# A minibinder against a DUF4352 domain

The binder covers a surface of exposed strands and neighbouring loops, where aromatic and aliphatic side chains sit among charged ones. The target is a DUF4352 domain-containing protein from Erysipelotrichaceae. Every structure and outcome here is a computed prediction, with no laboratory measurement behind it.

Target sequence: MQLYETVNGEIKVRLLRDHQPNQAMLNEFQTAQFDCKMTKMELCGNRLHGYEVDEPACFLKVFLSLRNVTSDEIFIYKEDFQLSYDKKKFSFEAEDEFGVSGQFPNVIELDADETKEGCLVFLIPKGAAQILFTYHEYADEEDPGKTYRLRYVLK

Starting binder: RPAIEFEFPYDPAAGTLEPIDPALFEEHDVDLAELLAQARLRGRLSNLKGDDGNRIRLRAREID

Here is the predicted structure of the unmutated complex.
């Protein structure tokens, strides 16, 4: 049984999760430099940290544990994580820092063997259910790079 | 695929996107309604945070 597959140079994780009171995260991926474990998703409604967006939208927190598996300091860029929902054509970046407790900064610094935990915040439509969470590892014109995907079902 | 940065004119006083010429997006096979929905949300949040910029930039990647 395969937990993931490669499609066009992308690694997909095929584990799906419904909402659960004891949501132990089994979805993870390993890049060349770090392990990423999605520990939970939390749907926060249309209000977060004093900001209220117009309906029909919700804030979604995606909680990650990031572990540097190299012997050097590394930098993980928040903009390389993206999220889409309900099979939309585009994925979108997480929101900039605005004071949410545990929100990752735009550049996440990890010393050798260090683990940091935190969250990313996304705006999604109210009622969105099928989440595709994506990390884009380095790419250039001669090396298209690698993409890592986790799927999660809200509700 | 590389990220594409879409730019939407925004009226910060009204808290709304300004009218969009769909031809500006014809080079991309896009669901313009999807992009506009996200741009509206990002513009509203930016406005609530006190930004008074007249452009909303939305960085997105196409999913295969």
């Amino acid at each position: 049984m395969q937990l993931y597959e490669t499609v066009n140079g992308e690694i997909k994780v095929r584990l799906l999760r419904d909402h659960q009171p004891n949501q132990a995260m089994l979805n993870e991926f390993q890049t060349a430099q770090f392990d990423c474990k999605m520990t939970k998703m939390e749907l926060c409604g249309n209000r977060l940290h004093g900001y209220e967006v117009d309906e029909p939208a919700c804030f979604l927190k995606v909680f990650l544990s990031l572990r540097n598996v190299t012997s050097d300091e590394i930098f993980i860029y928040k903009e390389d994580f993206q999220l889409s929902y309900d099979k939309k054509k585009f994925s979108f970046e997480a929101e900039d820092e605005f004071g949410v407790s545990g929100q990752f900064p735009n550049v996440i610094e990890l010393d050798a063997d260090e683990t940091k935990e935190g969250c990313l915040v996304f705006l999604i439509p109210k009622g969105a259910a099928q989440i595709l969470f994506t990390y884009h590892e380095y790419a250039d014109e001669e090396d298209p790079g690698k993409t890592y995907r986790l799927r999660y079902v809200l509700k | 695929r590389p990220a594409i940065e879409f730019e939407f004119p925004y009226d910060p006083a009204a808290g709304t996107l300004e009218p969009i010429d769909p031809a500006l997006f014809e080079e991309h096979d896009v669901d313009l309604a999807e992009l506009l929905a996200q741009a509206r949300l990002r513009g509203r949040l930016s406005n609530l945070k006190g930004d008074d910029g007249n452009r909303i930039r939305l960085r997105a990647r196409e999913i295969d």

The 64-residue binder lays its second helix across target Phe92, Leu123 and Tyr51, and pairs its third strand with the target backbone around Ser91. Each trial mutates the baseline, the best design so far.

## Trial 1: R44N

Following R44N, predicted binding is enhanced. On the second helix, binder Arg44 forms a salt bridge with target Asp54. The shorter asparagine instead hydrogen-bonds to that residue's backbone and packs against it and target Val53, perhaps seating the helix closer. R44N joins the baseline.

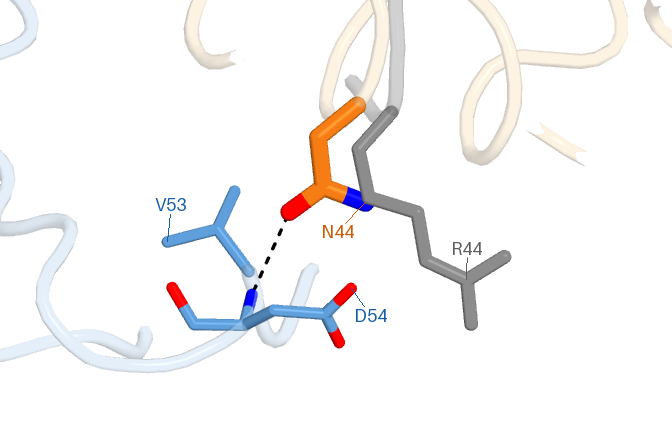
R44N beside target Val53 and Asp54, with the old side chain gray, the new one orange and target residues blue. In every panel, a dashed line is a polar contact in that particular model; the description keeps to bonds found in a majority of the models.

## Trial 2: Q38V and K49Y

The Q38V/K49Y variant is predicted to bind far more weakly than the baseline. Binder Gln38 had touched target Phe92 and hydrogen-bonded to the Leu123 backbone, while binder Lys49 lay against target Tyr51 and Phe98. Valine cannot make that hydrogen bond, but with no reliable pose, neither mutation can be singled out.

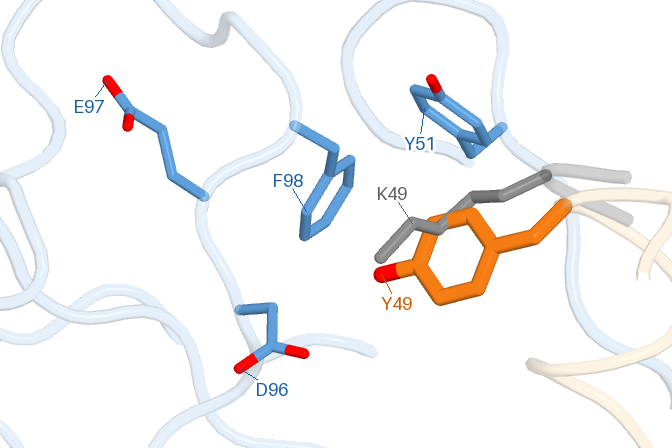
K49Y with target Tyr51, Asp96, Glu97 and Phe98.

## Trial 3: L45V

Adding L45V should weaken binding. From the helix, binder Leu45 reaches target Tyr51, Val53, Phe59, Glu95, Phe98 and Leu123. Valine keeps only Val53 and Leu123, so it seems too short for this largely hydrophobic patch.

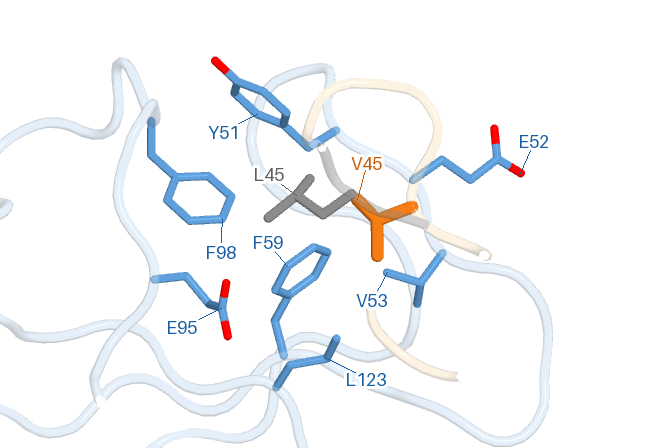
L45V with target Tyr51, Val53, Phe59, Glu95, Phe98 and Leu123.

## Trial 4: K49P

The K49P form performs worse than the baseline in prediction. Proline retains the lysine's contact with target Phe98 but loses Tyr51, and binder Leu45 parts from target Glu95 and Phe98. Lacking a backbone NH, proline may distort this end of the helix.

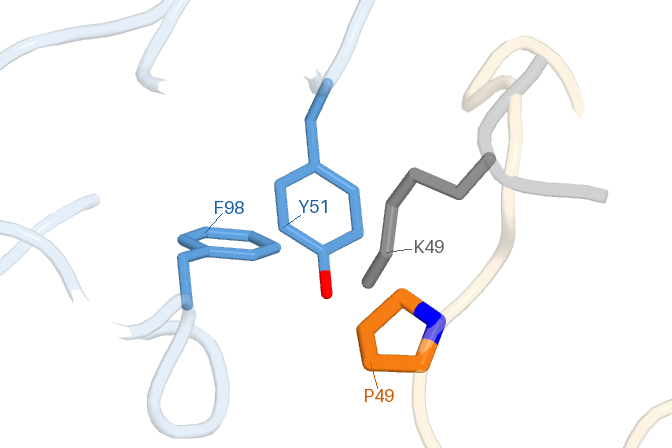
K49P with target Tyr51 and Phe98, the old binder laid onto the new pose.

## Trial 5: L41W and R59A

Together, L41W and R59A sharply impair predicted binding. Binder Leu41 had nestled against target Ala57, Leu123 and Ile124, and binder Arg59, on the third strand, had formed a salt bridge with target Glu79. No dependable pose emerges. Tryptophan may crowd the site, but the lost charge could also matter.

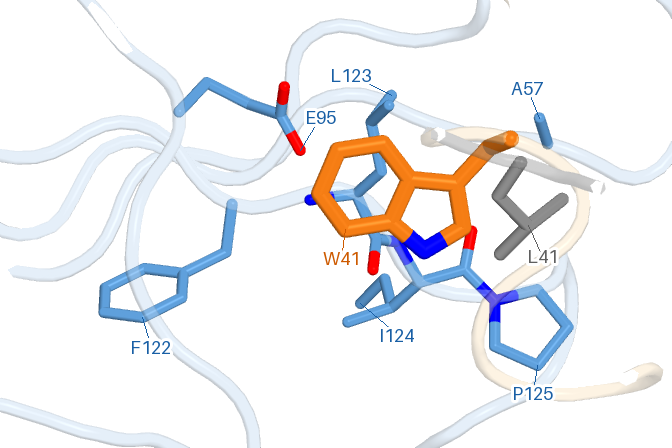
L41W with target Ala57, Glu95, Leu123, Ile124 and Pro125, the variant laid onto the earlier pose.

## Trial 6: E34F

With E34F, predicted binding improves. Binder Glu34 had rested on target Lys88, Lys89 and Phe90, making hydrogen bonds to the backbone there. The pose shifts, and phenylalanine settles among target Ala57, Tyr85, Leu123, Ile124 and Pro125. Burying a ring in this hydrophobic patch probably outweighs the lost bonds. E34F is carried forward.

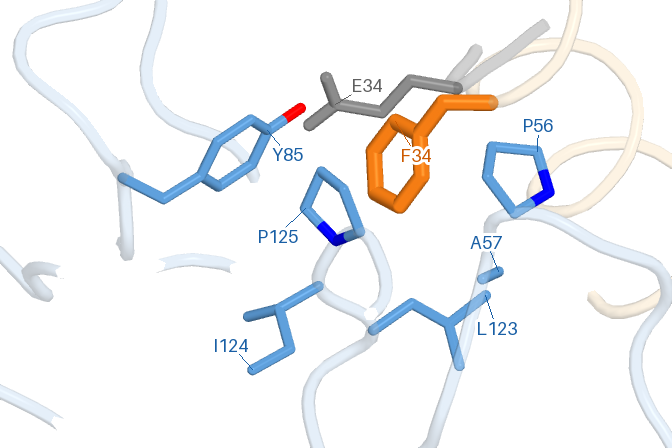
E34F with target Ala57, Tyr85, Leu123, Ile124 and Pro125, the old binder laid onto the new pose.

## Trial 7: D31H

The D31H variant is expected to be a much weaker binder. Binder Asp31, in the loop before the helix, only grazes target Pro56, and the variant has no trustworthy pose. The contacts do not explain so large a loss.

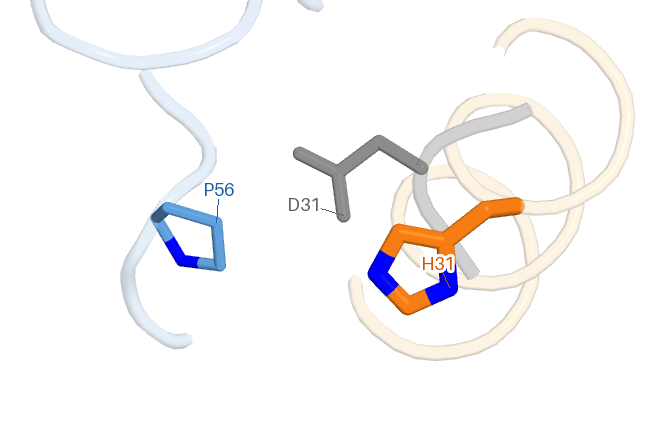
D31H near target Pro56.

## Trial 8: R61Y and I63V

Adding R61Y and I63V should tighten binding. At binder position 61, tyrosine keeps the arginine's contact with target Gln82 and backbone pairing with Ser91, and trades His136 for packing and a hydrogen bond with Glu93. Binder Val63 holds target Lys89, Phe90 and Ser91 as isoleucine did, but misses Leu132. The credit cannot be divided, and both mutations enter the baseline.

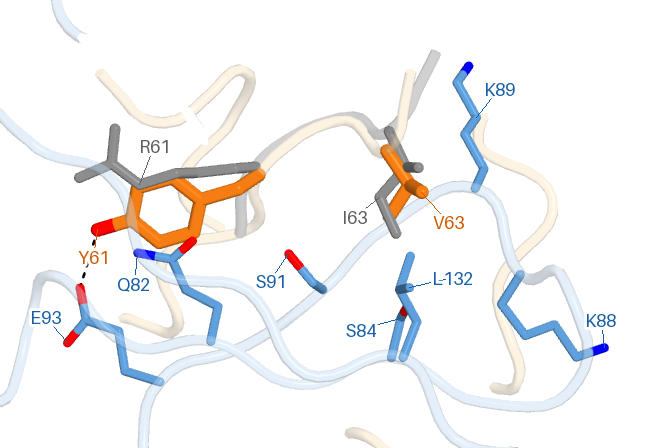
R61Y and I63V with target Gln82, Lys89, Ser91, Glu93 and Leu132.

## Trial 9: L58Y

The L58Y form fares worse in prediction. Binder Leu58, on the third strand, has no persistent target contact in this baseline. Tyrosine reaches target Phe92, but binder Phe6 loses that same partner, so the new ring may merely displace a useful one.

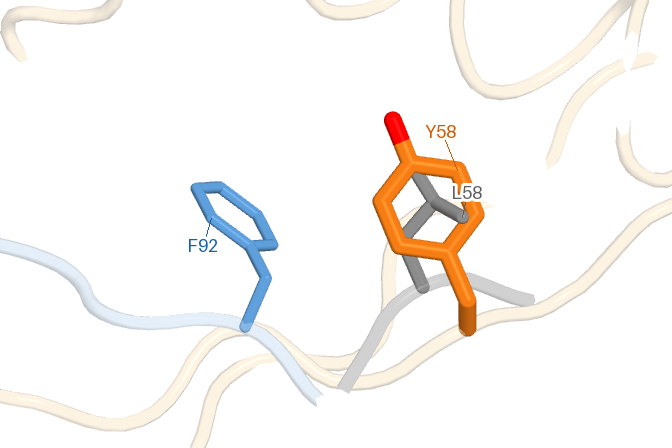
L58Y beside target Phe92.

## Trial 10: Y61W

Y61W leaves predicted binding about where it was. Tryptophan preserves the packing on target Gln82 and Glu93 and the backbone pairing with Ser91. The tyrosine's hydrogen bond to Glu93 disappears, suggesting that it contributes little. The baseline keeps tyrosine.

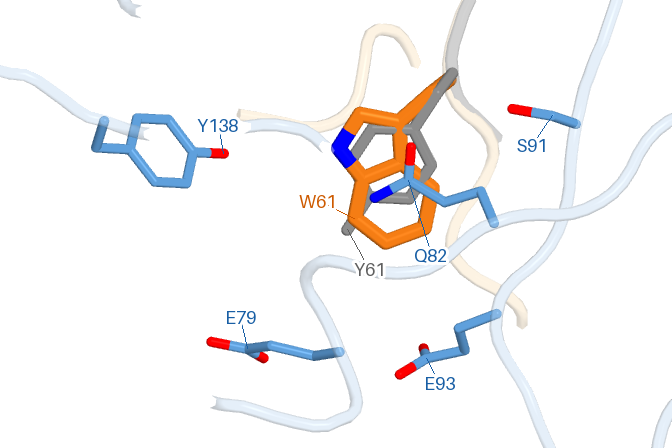
Y61W with target Gln82, Ser91 and Glu93.

## Trial 11: R59A and V63S

Following R59A and V63S, predicted binding is essentially unaltered. Alanine gives up the arginine's salt bridges to target Glu79 and Glu93. Serine swaps the valine's packing for hydrogen bonds to target Ser84, Ser91 and nearby backbone. The effects could be small or could cancel, and neither mutation is kept. This tolerance points tentatively to L41W as the difficulty in trial 5, though that baseline differed.

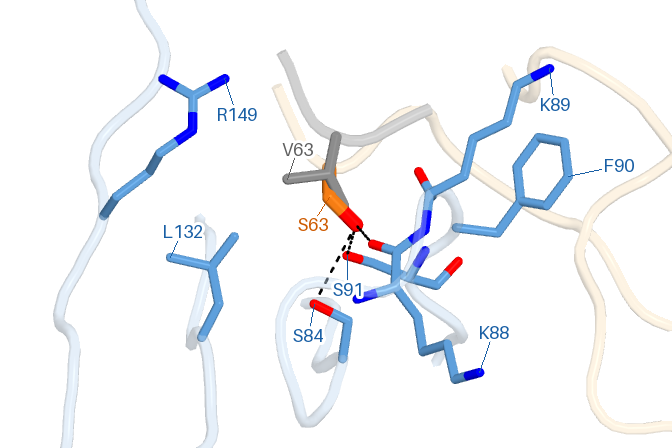
V63S with target Ser84, Lys88, Lys89, Ser91 and Arg149.

## Trial 12: L45P

The L45P variant is a weaker predicted binder than the baseline. Binder Leu45 now lies against target Tyr51 and Phe98, whereas proline holds no lasting contact and may bend the helix. As with valine, a shorter side chain seems to leave this patch poorly covered.

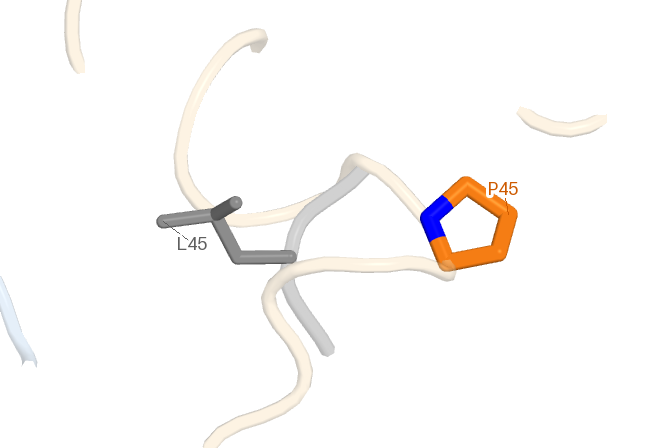
L45P, the old binder laid onto the new pose, with no target residue close enough to draw.

## Trial 13: F34E

Adding F34E should make binding much weaker. The pose shifts, and the restored glutamate touches only target Lys88, abandoning the patch around Tyr85 and Leu123. This reversal supports the view that binder Phe34 anchors the helix.

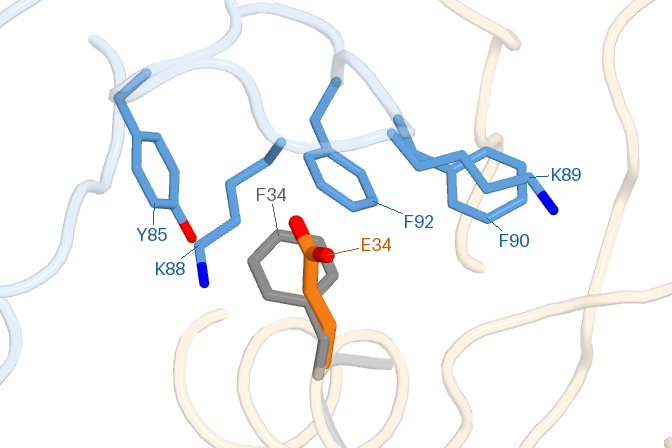
F34E with target Tyr85, Lys88, Lys89, Phe90 and Phe92, the old binder laid onto the new pose.

## Trial 14: V63T

The V63T form is predicted to perform on a par with the baseline. Threonine keeps the backbone pairing with target Lys89 and replaces the valine's packing with hydrogen bonds around Lys88, Lys89 and Ser91. Polar and nonpolar contacts appear interchangeable here, and valine stays.

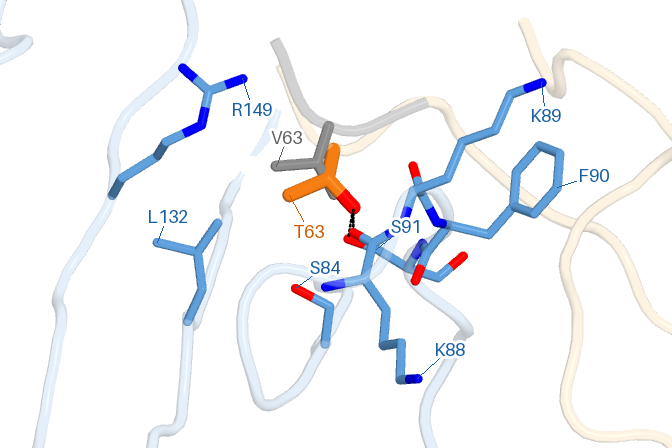
V63T with target Lys88, Lys89, Ser91 and Arg149.

## Trial 15: F6V and A37D

F6V with A37D greatly impairs predicted binding. On the binder's first strand, valine loses the phenylalanine's contact with target Phe92. On the helix, aspartate puts a negative charge near target Asp54, where alanine had packed, and binder Arg40 loses its salt bridge to that residue. Lost packing and repulsion are both plausible causes.

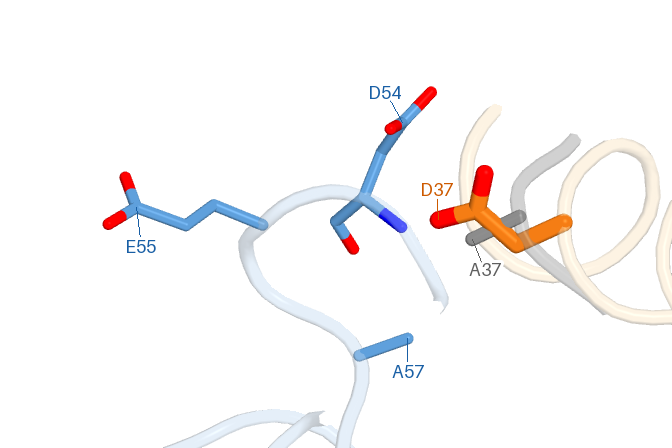
A37D with target Asp54, Glu55 and Ala57.

## Trial 16: L48Q and A60P

After L48Q and A60P, predicted binding falls steeply. Binder Leu48 only brushed target Tyr51, and glutamine finds no stable partner. Binder Ala60 had touched target Phe90 and Phe92, but proline keeps only Phe90 as the pose shifts. Proline may disturb the paired strand, although its effect is not isolated.

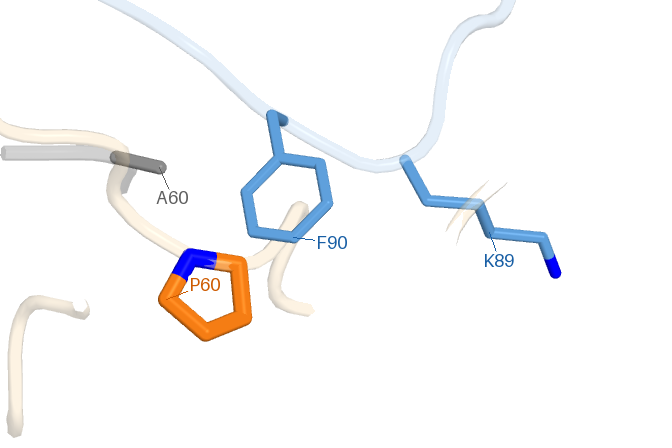
A60P with target Lys89 and Phe90, the old binder laid onto the new pose.

## Trial 17: N44R

The N44R variant is predicted to bind more strongly than the baseline. Binder Asn44 now scarcely reaches target Tyr51, while the longer arginine hydrogen-bonds to the backbone of target Glu52. This undoes trial 1, probably because the pose shift with E34F changed what position 44 can reach. Arginine is carried forward.

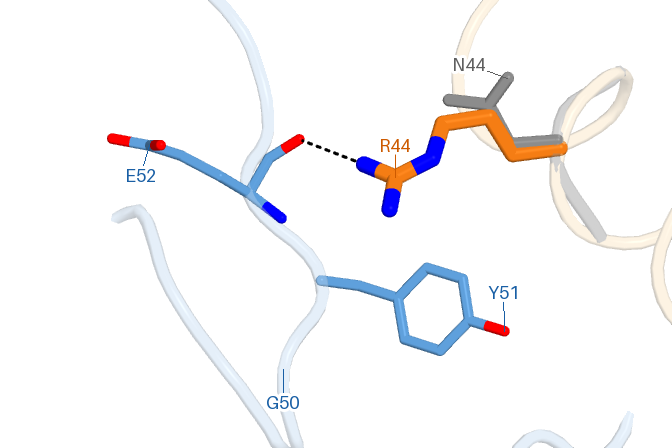
N44R with target Gly50, Tyr51 and Glu52.

## Trial 18: Y61L

Adding Y61L should make little difference to binding. Leucine keeps target Gln82 and the Ser91 backbone pairing, and exchanges Glu93 for His136. An aromatic ring therefore seems optional here, and tyrosine remains.

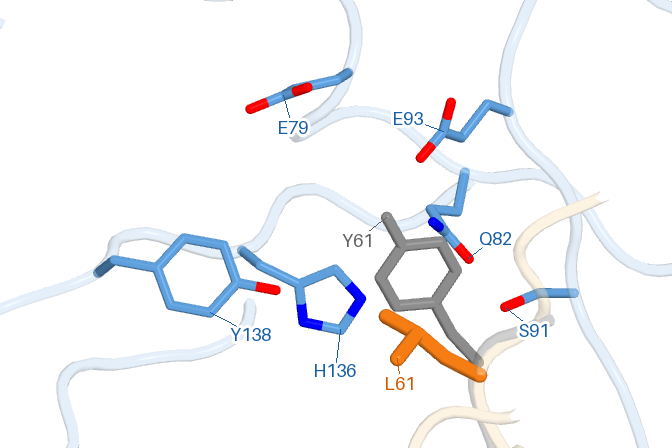
Y61L with target Gln82, Ser91, Glu93 and His136.

## The final design

The best design comes from trial 17 and differs from the start by E34F, R61Y and I63V. Its interface is modelled with confidence, and its predicted binding is far better than the starting design's.

Final binder: RPAIEFEFPYDPAAGTLEPIDPALFEEHDVDLAFLLAQARLRGRLSNLKGDDGNRIRLRAYEVD

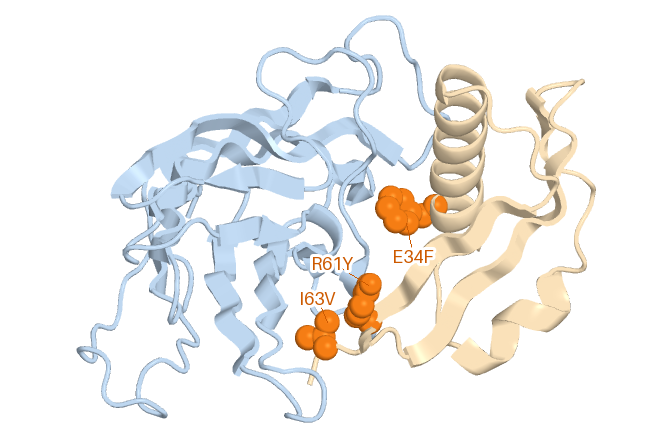
The final complex, with the target pale blue, the binder pale orange and side chains that differ from the start as orange spheres.

## What this target wants

The predictions favor a helix anchored by hydrophobic side chains. The clearest case is phenylalanine at binder position 34, against target Ala57, Tyr85 and Leu123 to Pro125. Binder Leu45 covers target Tyr51 and Phe98 better than shorter replacements do. Binder Leu41 on target Phe59 and Leu123, and binder Phe6 and Ala60 on target Phe90 and Phe92, also look worth keeping, though each was changed only in a paired trial.

Along the target's strand edge, every tolerated variant at binder positions 61 and 63 retains backbone pairing with target Ser91 and Lys89. Position 61 accepts tyrosine, tryptophan or leucine, and position 63 accepts valine or threonine. Position 44 seems to depend on the pose, with arginine favored once Phe34 is present.

The predictions disfavor glutamate at binder position 34, proline at 45 or 49, tyrosine at 58 and, for unclear reasons, histidine at 31. More tentatively, they advise against tryptophan at 41, proline at 60 and a negative charge facing target Asp54.